# Mutating a minibinder against a Pantoea DUF2767 family protein

Target, a DUF2767 family protein from Pantoea: MSDYDELSESVYQEACRIVGQLCFMLAENDAETDREQLVYQLQMLLDLMQEYASDYTIALELALEQLSKK

Starting minibinder, 94 residues: DNPDTLILIYLLIDAFIYNLREVYERAKEGGGDPHEEVLELVERLLELAKEVVKMFGDDDEKVKSIIESIKEIKEKVENGEADVEEVIELLESI

The site was a mostly helical surface, with target M25, L26, M44, L45, L48 and M49 forming a hydrophobic patch. Binder helix 1 covered it with I7, L8, L11, L12, A15 and F16, and reached a more polar edge at target E14, R17, S54, D55 and Y56. Binder helix 2 met target M44, L48 and Y52.

All structures and binding changes here were computed, not measured. Each trial mutated the template, meaning the best design up to that point.

## Trial 1: R44G

With R44G, predicted binding rose. The helix 2 arginine had hydrogen-bonded to and lain against target Y52, which glycine hardly reached. However, binder L48 now packed against that ring, and binder I7 met target Q41. Removing the long side chain may have let the tyrosine settle against a more hydrophobic partner. This design became the template.

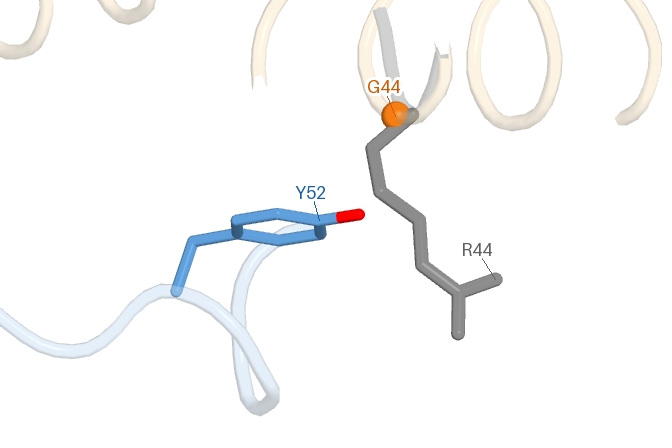
R44G beside target Y52, with the old side chain in gray, the new residue in orange and the target in blue. Each close-up shows one of several predicted models, with close polar atoms joined by dashes; only those that persist from model to model count as bonds in the text.

## Trial 2: A15W, Y18K and N19V

The modelled interface after A15W, Y18K and N19V was far less stable. On helix 1, tryptophan added contacts with target E14 and I18, and lysine formed a salt bridge with target E14. But the lysine also sat near positively charged target R17 and gave up the tyrosine's packing against target D55 and Y56. Valine could not keep the hydrogen bond to target S54, and binder D14 lost its bond to target Y56. These losses may have outweighed the gains, and the template was unchanged.

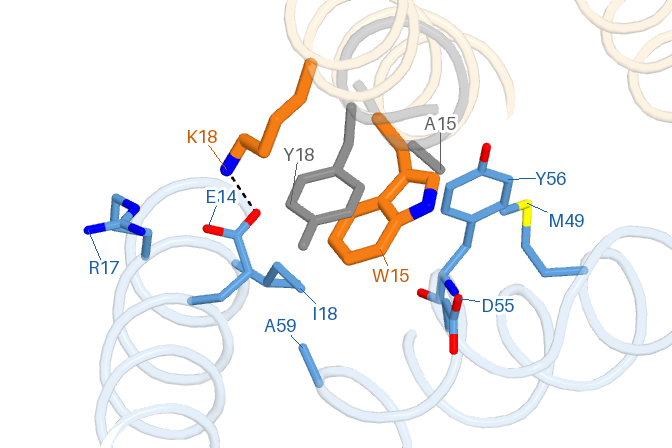
A15W and Y18K among target E14, R17, I18, M49, D55 and Y56.

## Trial 3: E85Q

Next came E85Q, which neither raised nor lowered the expected affinity. This helix 4 position made no lasting contact with the target in either form. Binder L12 regained a contact with target L48 that it had lost in trial 1, without evident benefit. The mutation was not kept.

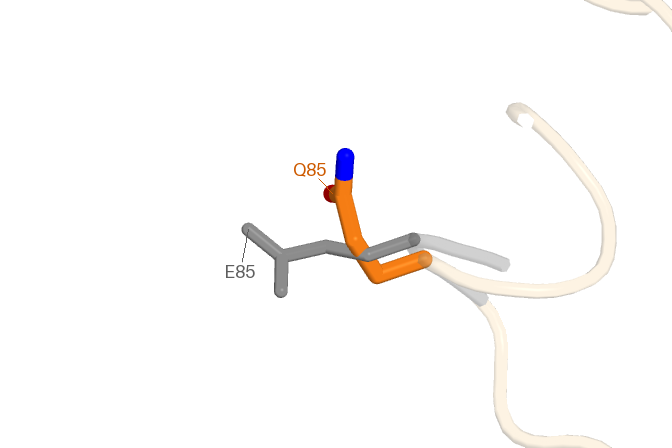
E85Q, with no target residue near enough to draw.

## Trial 4: D4N, F56Y and D60S

Placed in the template, D4N, F56Y and D60S shifted predicted binding favorably. Near the start of helix 1, asparagine preserved the hydrogen bond to target Q41 while removing a charge. On helix 2, tyrosine exchanged the phenylalanine's packing against target M44 for a hydrogen bond to target Y40. Binder loop position 60 stayed off the interface, while binder P3 and L8 picked up target N29 and L48, respectively. The added hydroxyl is a plausible contributor, but no mutation was tested alone. All three were carried forward.

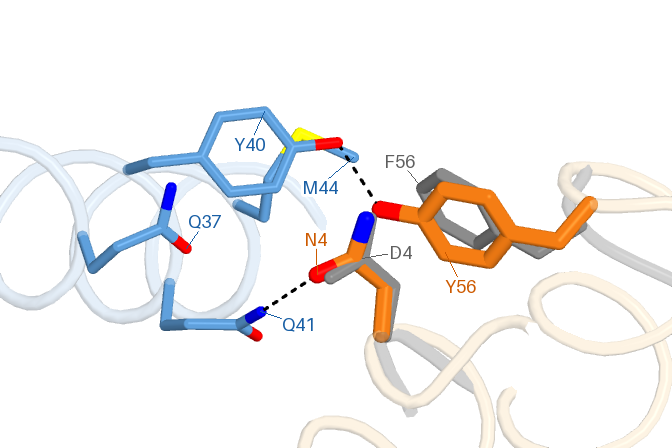
D4N and F56Y with target Q37, Y40, Q41 and M44.

## Trial 5: P3S, D14W and A15T

With P3S, D14W and A15T, binding dropped sharply, per the model. Serine still touched target N29. Tryptophan lay against target Q21 and M25, but forfeited the aspartate's salt bridge to target R17 and hydrogen bond to target Y56. Threonine kept only target M49 of the alanine's partners, and binder F16 came away from target M49 and Y52. Extra bulk may have unseated this stretch of helix 1. The template stood.

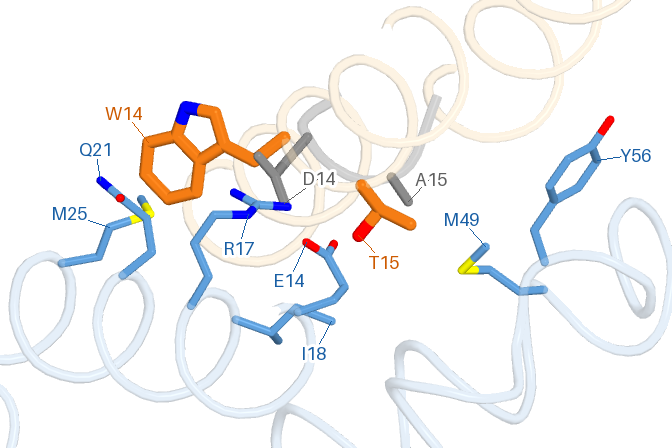
D14W and A15T near target R17, Q21, M25, M49 and Y56.

## Trial 6: L48M

After L48M, the interface was predicted to be less stable. Both side chains reached from helix 2 to target L48 and Y52, so the contacts do not explain the drop. Methionine is more flexible than leucine and may cost more to hold in place. The binder kept its leucine.

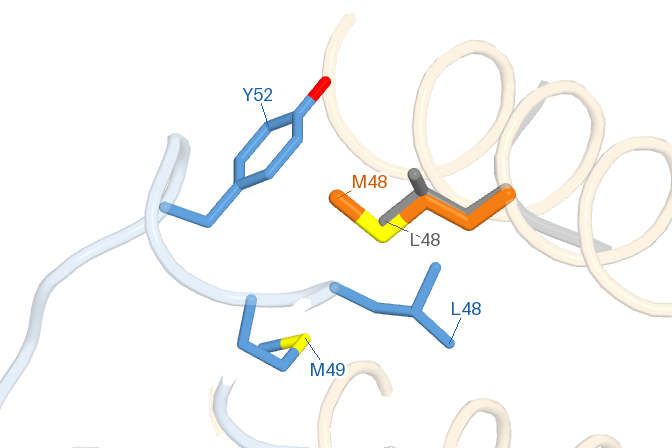
Binder L48M against target L48, M49 and Y52.

## Trial 7: D14G, F16P and M55A

Relative to the template, D14G, F16P and M55A lowered the computed affinity. Glycine removed the polar links to target R17 and Y56, proline lost the packing against target M49 and Y52, and alanine fell short of target M44. Glycine and proline also tend to destabilize helices, which may have added to the cost. None was retained.

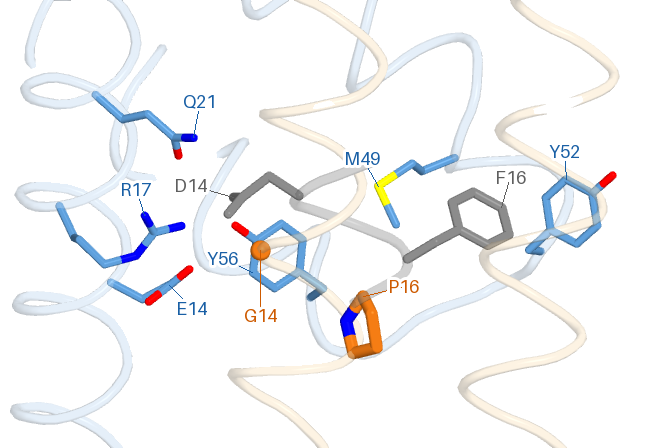
D14G and F16P with target E14, R17, Q21, M49, Y52 and Y56.

## Trial 8: I7V

Putting I7V into the template left predicted binding about where it was. Valine reached the same target residues from helix 1, namely M25, L26, N29 and Q41, although binder P3 slipped off target N29. A smaller branched hydrophobe apparently sufficed, but isoleucine stayed.

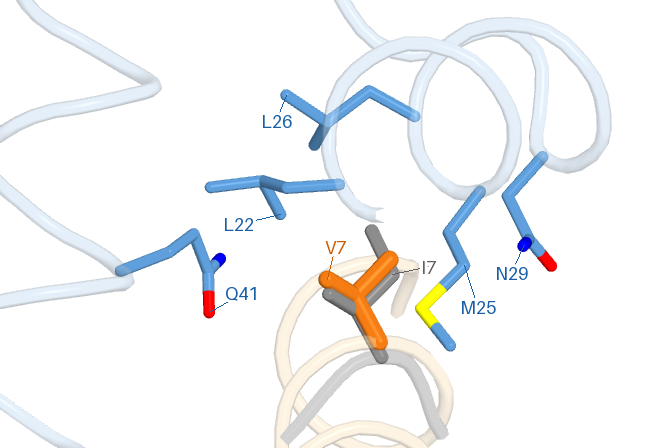
I7V among target L22, M25, L26, N29 and Q41.

## Trial 9: L41F, M55R and Y56M

With L41F, M55R and Y56M, modelled binding fell steeply. These helix 2 positions had packed against target Y52, packed against target M44 and hydrogen-bonded to target Y40, respectively. Their replacements only grazed the target, and arginine brought a charge to a hydrophobic surface. Helix 2 probably lost much of its grip, and the set was discarded.

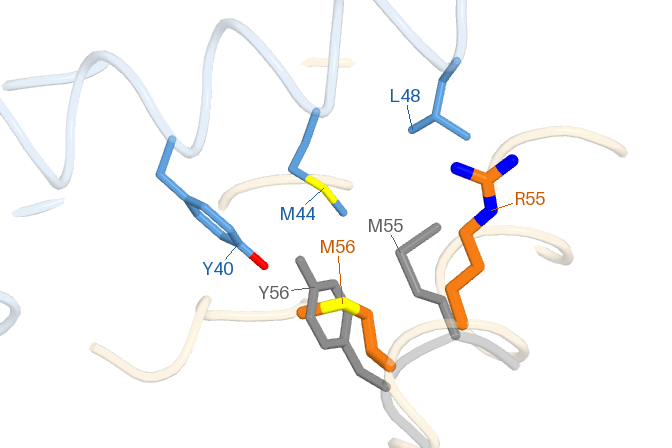
Binder M55R and Y56M near target Y40, M44 and L48.

## Trial 10: P3M, A15G and E25D

The computed interface after P3M, A15G and E25D was more stable. Methionine kept the proline's contact with target N29 and extended to A31 in a target loop. Glycine largely withdrew from target M49 and Y56, while binder L12 gained target M49. Binder position 25, farther along helix 1, had no lasting target contact. The longer reach at position 3 or the extra room at 15 may have helped, despite some packing lost by binder L8, Y10 and D14. Their effects were not separated, and all three mutations entered the template.

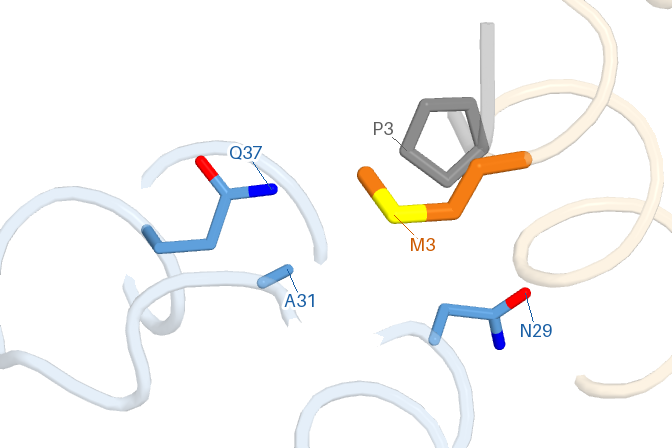
P3M beside target N29, A31 and Q37.

## Trial 11: L48M, M55L and Y56M

Next were L48M, M55L and Y56M, which greatly lowered the predicted affinity. Binder M48 held target L48 but lost target Y52, binder L55 only brushed target M44, and the hydrogen bond to target Y40 vanished. L48M had already hurt on an earlier template, and the larger drop suggests that the other helix 2 changes added to the damage. The template was unchanged.

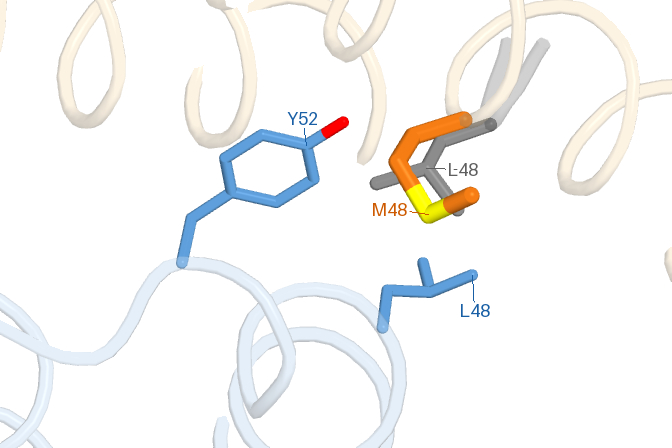
Binder L48M with target L48 and Y52.

## Trial 12: E40D

E40D, placed in the template, left computed binding essentially unmoved. Both acids sat on helix 2 at the fringe of target Y52, so shortening the side chain probably had little to disturb. It was not adopted.

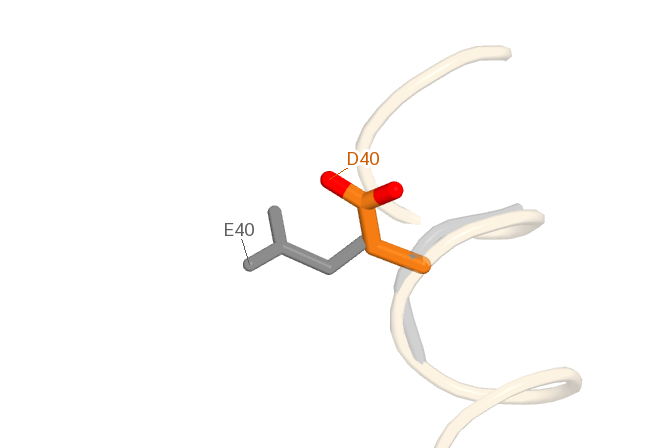
E40D, with no target residue within drawing range.

## Trial 13: E29A

With E29A, binding held steady, per the model. Neither residue at this helix 1 position engaged the target. New packing of binder Y10 against target M25, and of binder D14 against target Y56, brought no clear gain. The glutamate stayed.

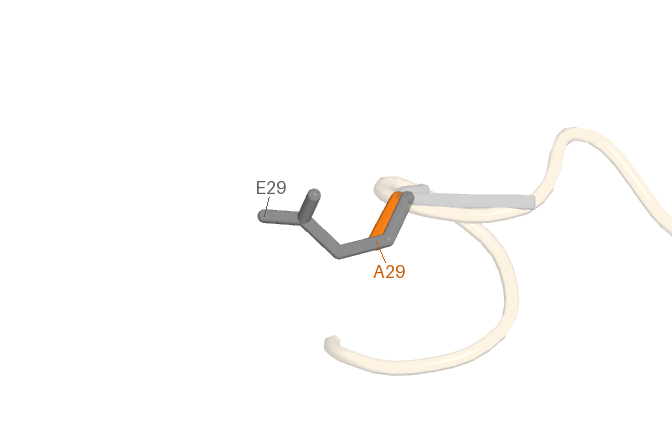
E29A, with no target residue close enough to show.

## Trial 14: N4F, G15A and N19E

After N4F, G15A and N19E, the predicted interface was much less stable. Phenylalanine touched target A31 and Q37 but lost the hydrogen bond to target Q41, which binder I7 also left. Alanine restored contact with target M49 and Y56, while binder L12 lost target L48. Glutamate still bonded to target S54, though its charge may have been unwelcome near target D55. Any of these could have contributed, and none was kept.

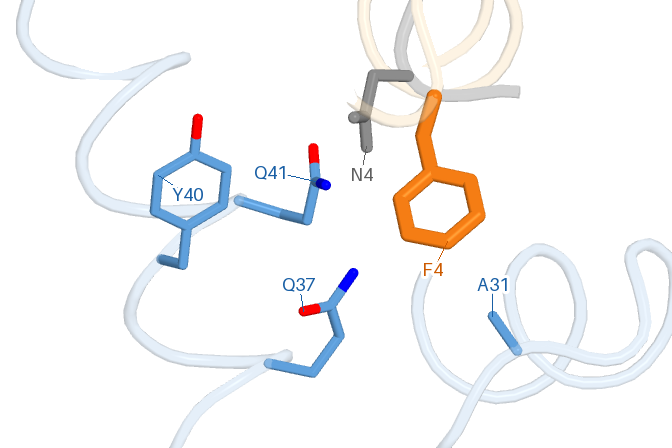
N4F among target A31, Q37, Y40 and Q41.

## Trial 15: N4M

N4M on its own lowered the expected affinity relative to the template. Methionine scarcely reached target Q37 and Q41. As in trial 14, target Q41 lost both its hydrogen bond and its contact with binder I7, which suggests that this glutamine is best served by a polar partner. Asparagine remained.

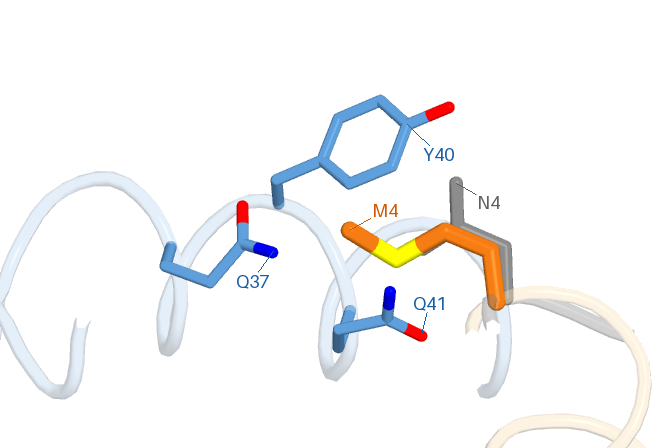
N4M near target Q37, Y40 and Q41.

## Trial 16: V38T, E61P and E68S

Adding V38T, E61P and E68S to the template made no real difference to predicted binding. Position 38 on binder helix 2 and positions 61 and 68 on helix 3 lacked persistent target contacts before and after, probably explaining the tolerance. They were not carried forward.

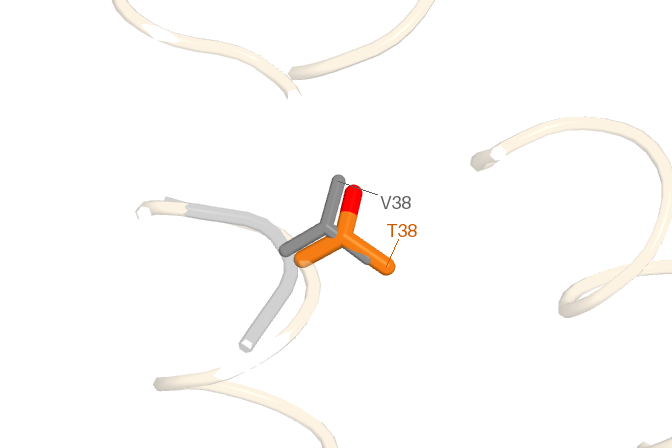
V38T, with no target residue near enough to appear.

## Trial 17: M3I, G15A and N19D

With M3I, G15A and N19D, modelled binding dropped. Isoleucine kept target N29 and A31, and aspartate kept the bond to target S54. Alanine again met target M49 and Y56 as binder L12 lost target L48. This echoed trial 14, but both trials paired alanine at 15 with an acid at 19, so a steric cost could not be told apart from charge repulsion. The template stood.

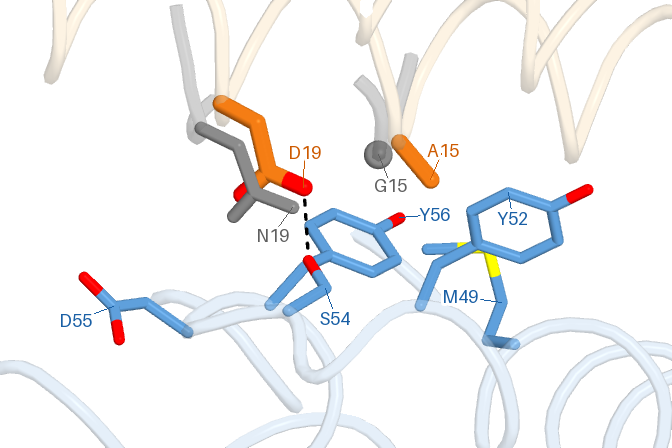
N19D and G15A with target M49, Y52, S54, D55 and Y56.

## Trial 18: K54E

The interface after K54E was predicted to be about as stable as before. This helix 2 position had no lasting target contact with either charge. Binder E51 lost target L48 and binder D14 gained packing against target Y56, with little net effect. The lysine stayed.

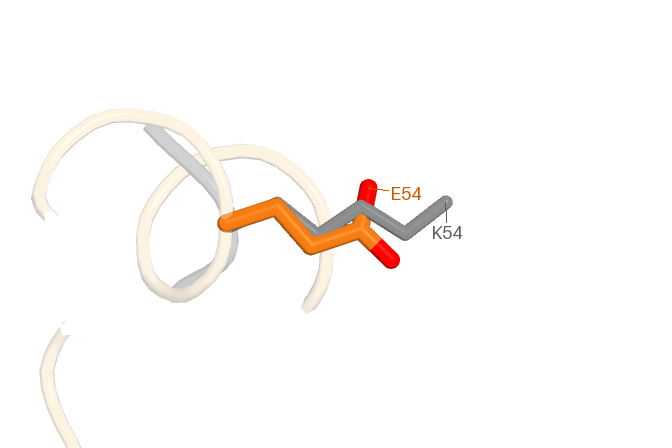
K54E, with no target residue close enough to draw.

## The final design

The best design came from trial 10 and carried P3M, D4N, A15G, E25D, R44G, F56Y and D60S. It was predicted to bind far better than the start, with a confidently modelled interface.

Final sequence: DNMNTLILIYLLIDGFIYNLREVYDRAKEGGGDPHEEVLELVEGLLELAKEVVKMYGDDSEKVKSIIESIKEIKEKVENGEADVEEVIELLESI

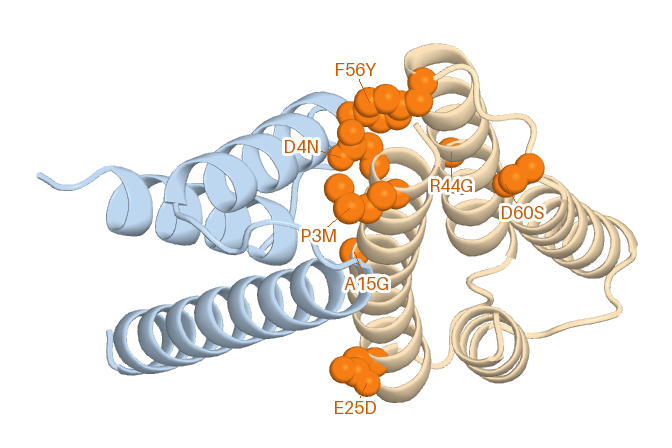
The final complex, with the target in pale blue, the binder in pale orange and side chains that differ from the start as orange spheres.

## What this target wants from a binder

The predictions favored a hydrophobic stripe on binder helix 1, with isoleucine or valine at 7 plus L8, L11, L12 and F16, covering target M25, L26, M44, L45, L48, M49 and Y52. On helix 2, binder L41, L48, V52 and M55 completed the cover, with leucine preferred to methionine at 48.

Around that core, they favored matched polar partners: binder N4 for target Q41, binder D14 for target R17 and Y56, binder N19 for target S54, and binder Y56 for target Y40. The ring of binder Y18 lay against target E14, D55 and Y56. Glycine did better than arginine at binder position 44, while binder M3 and G15 were supported only as part of a group.

The clearest things to avoid were methionine at binder positions 4 and 48, each unfavorable alone. On the weaker evidence of combined mutations, the predictions also disfavored bulk at 15, an acid at 19, proline at 16, and replacing binder D14, M55 or Y56. Changes confined to positions off the interface left predicted binding about the same.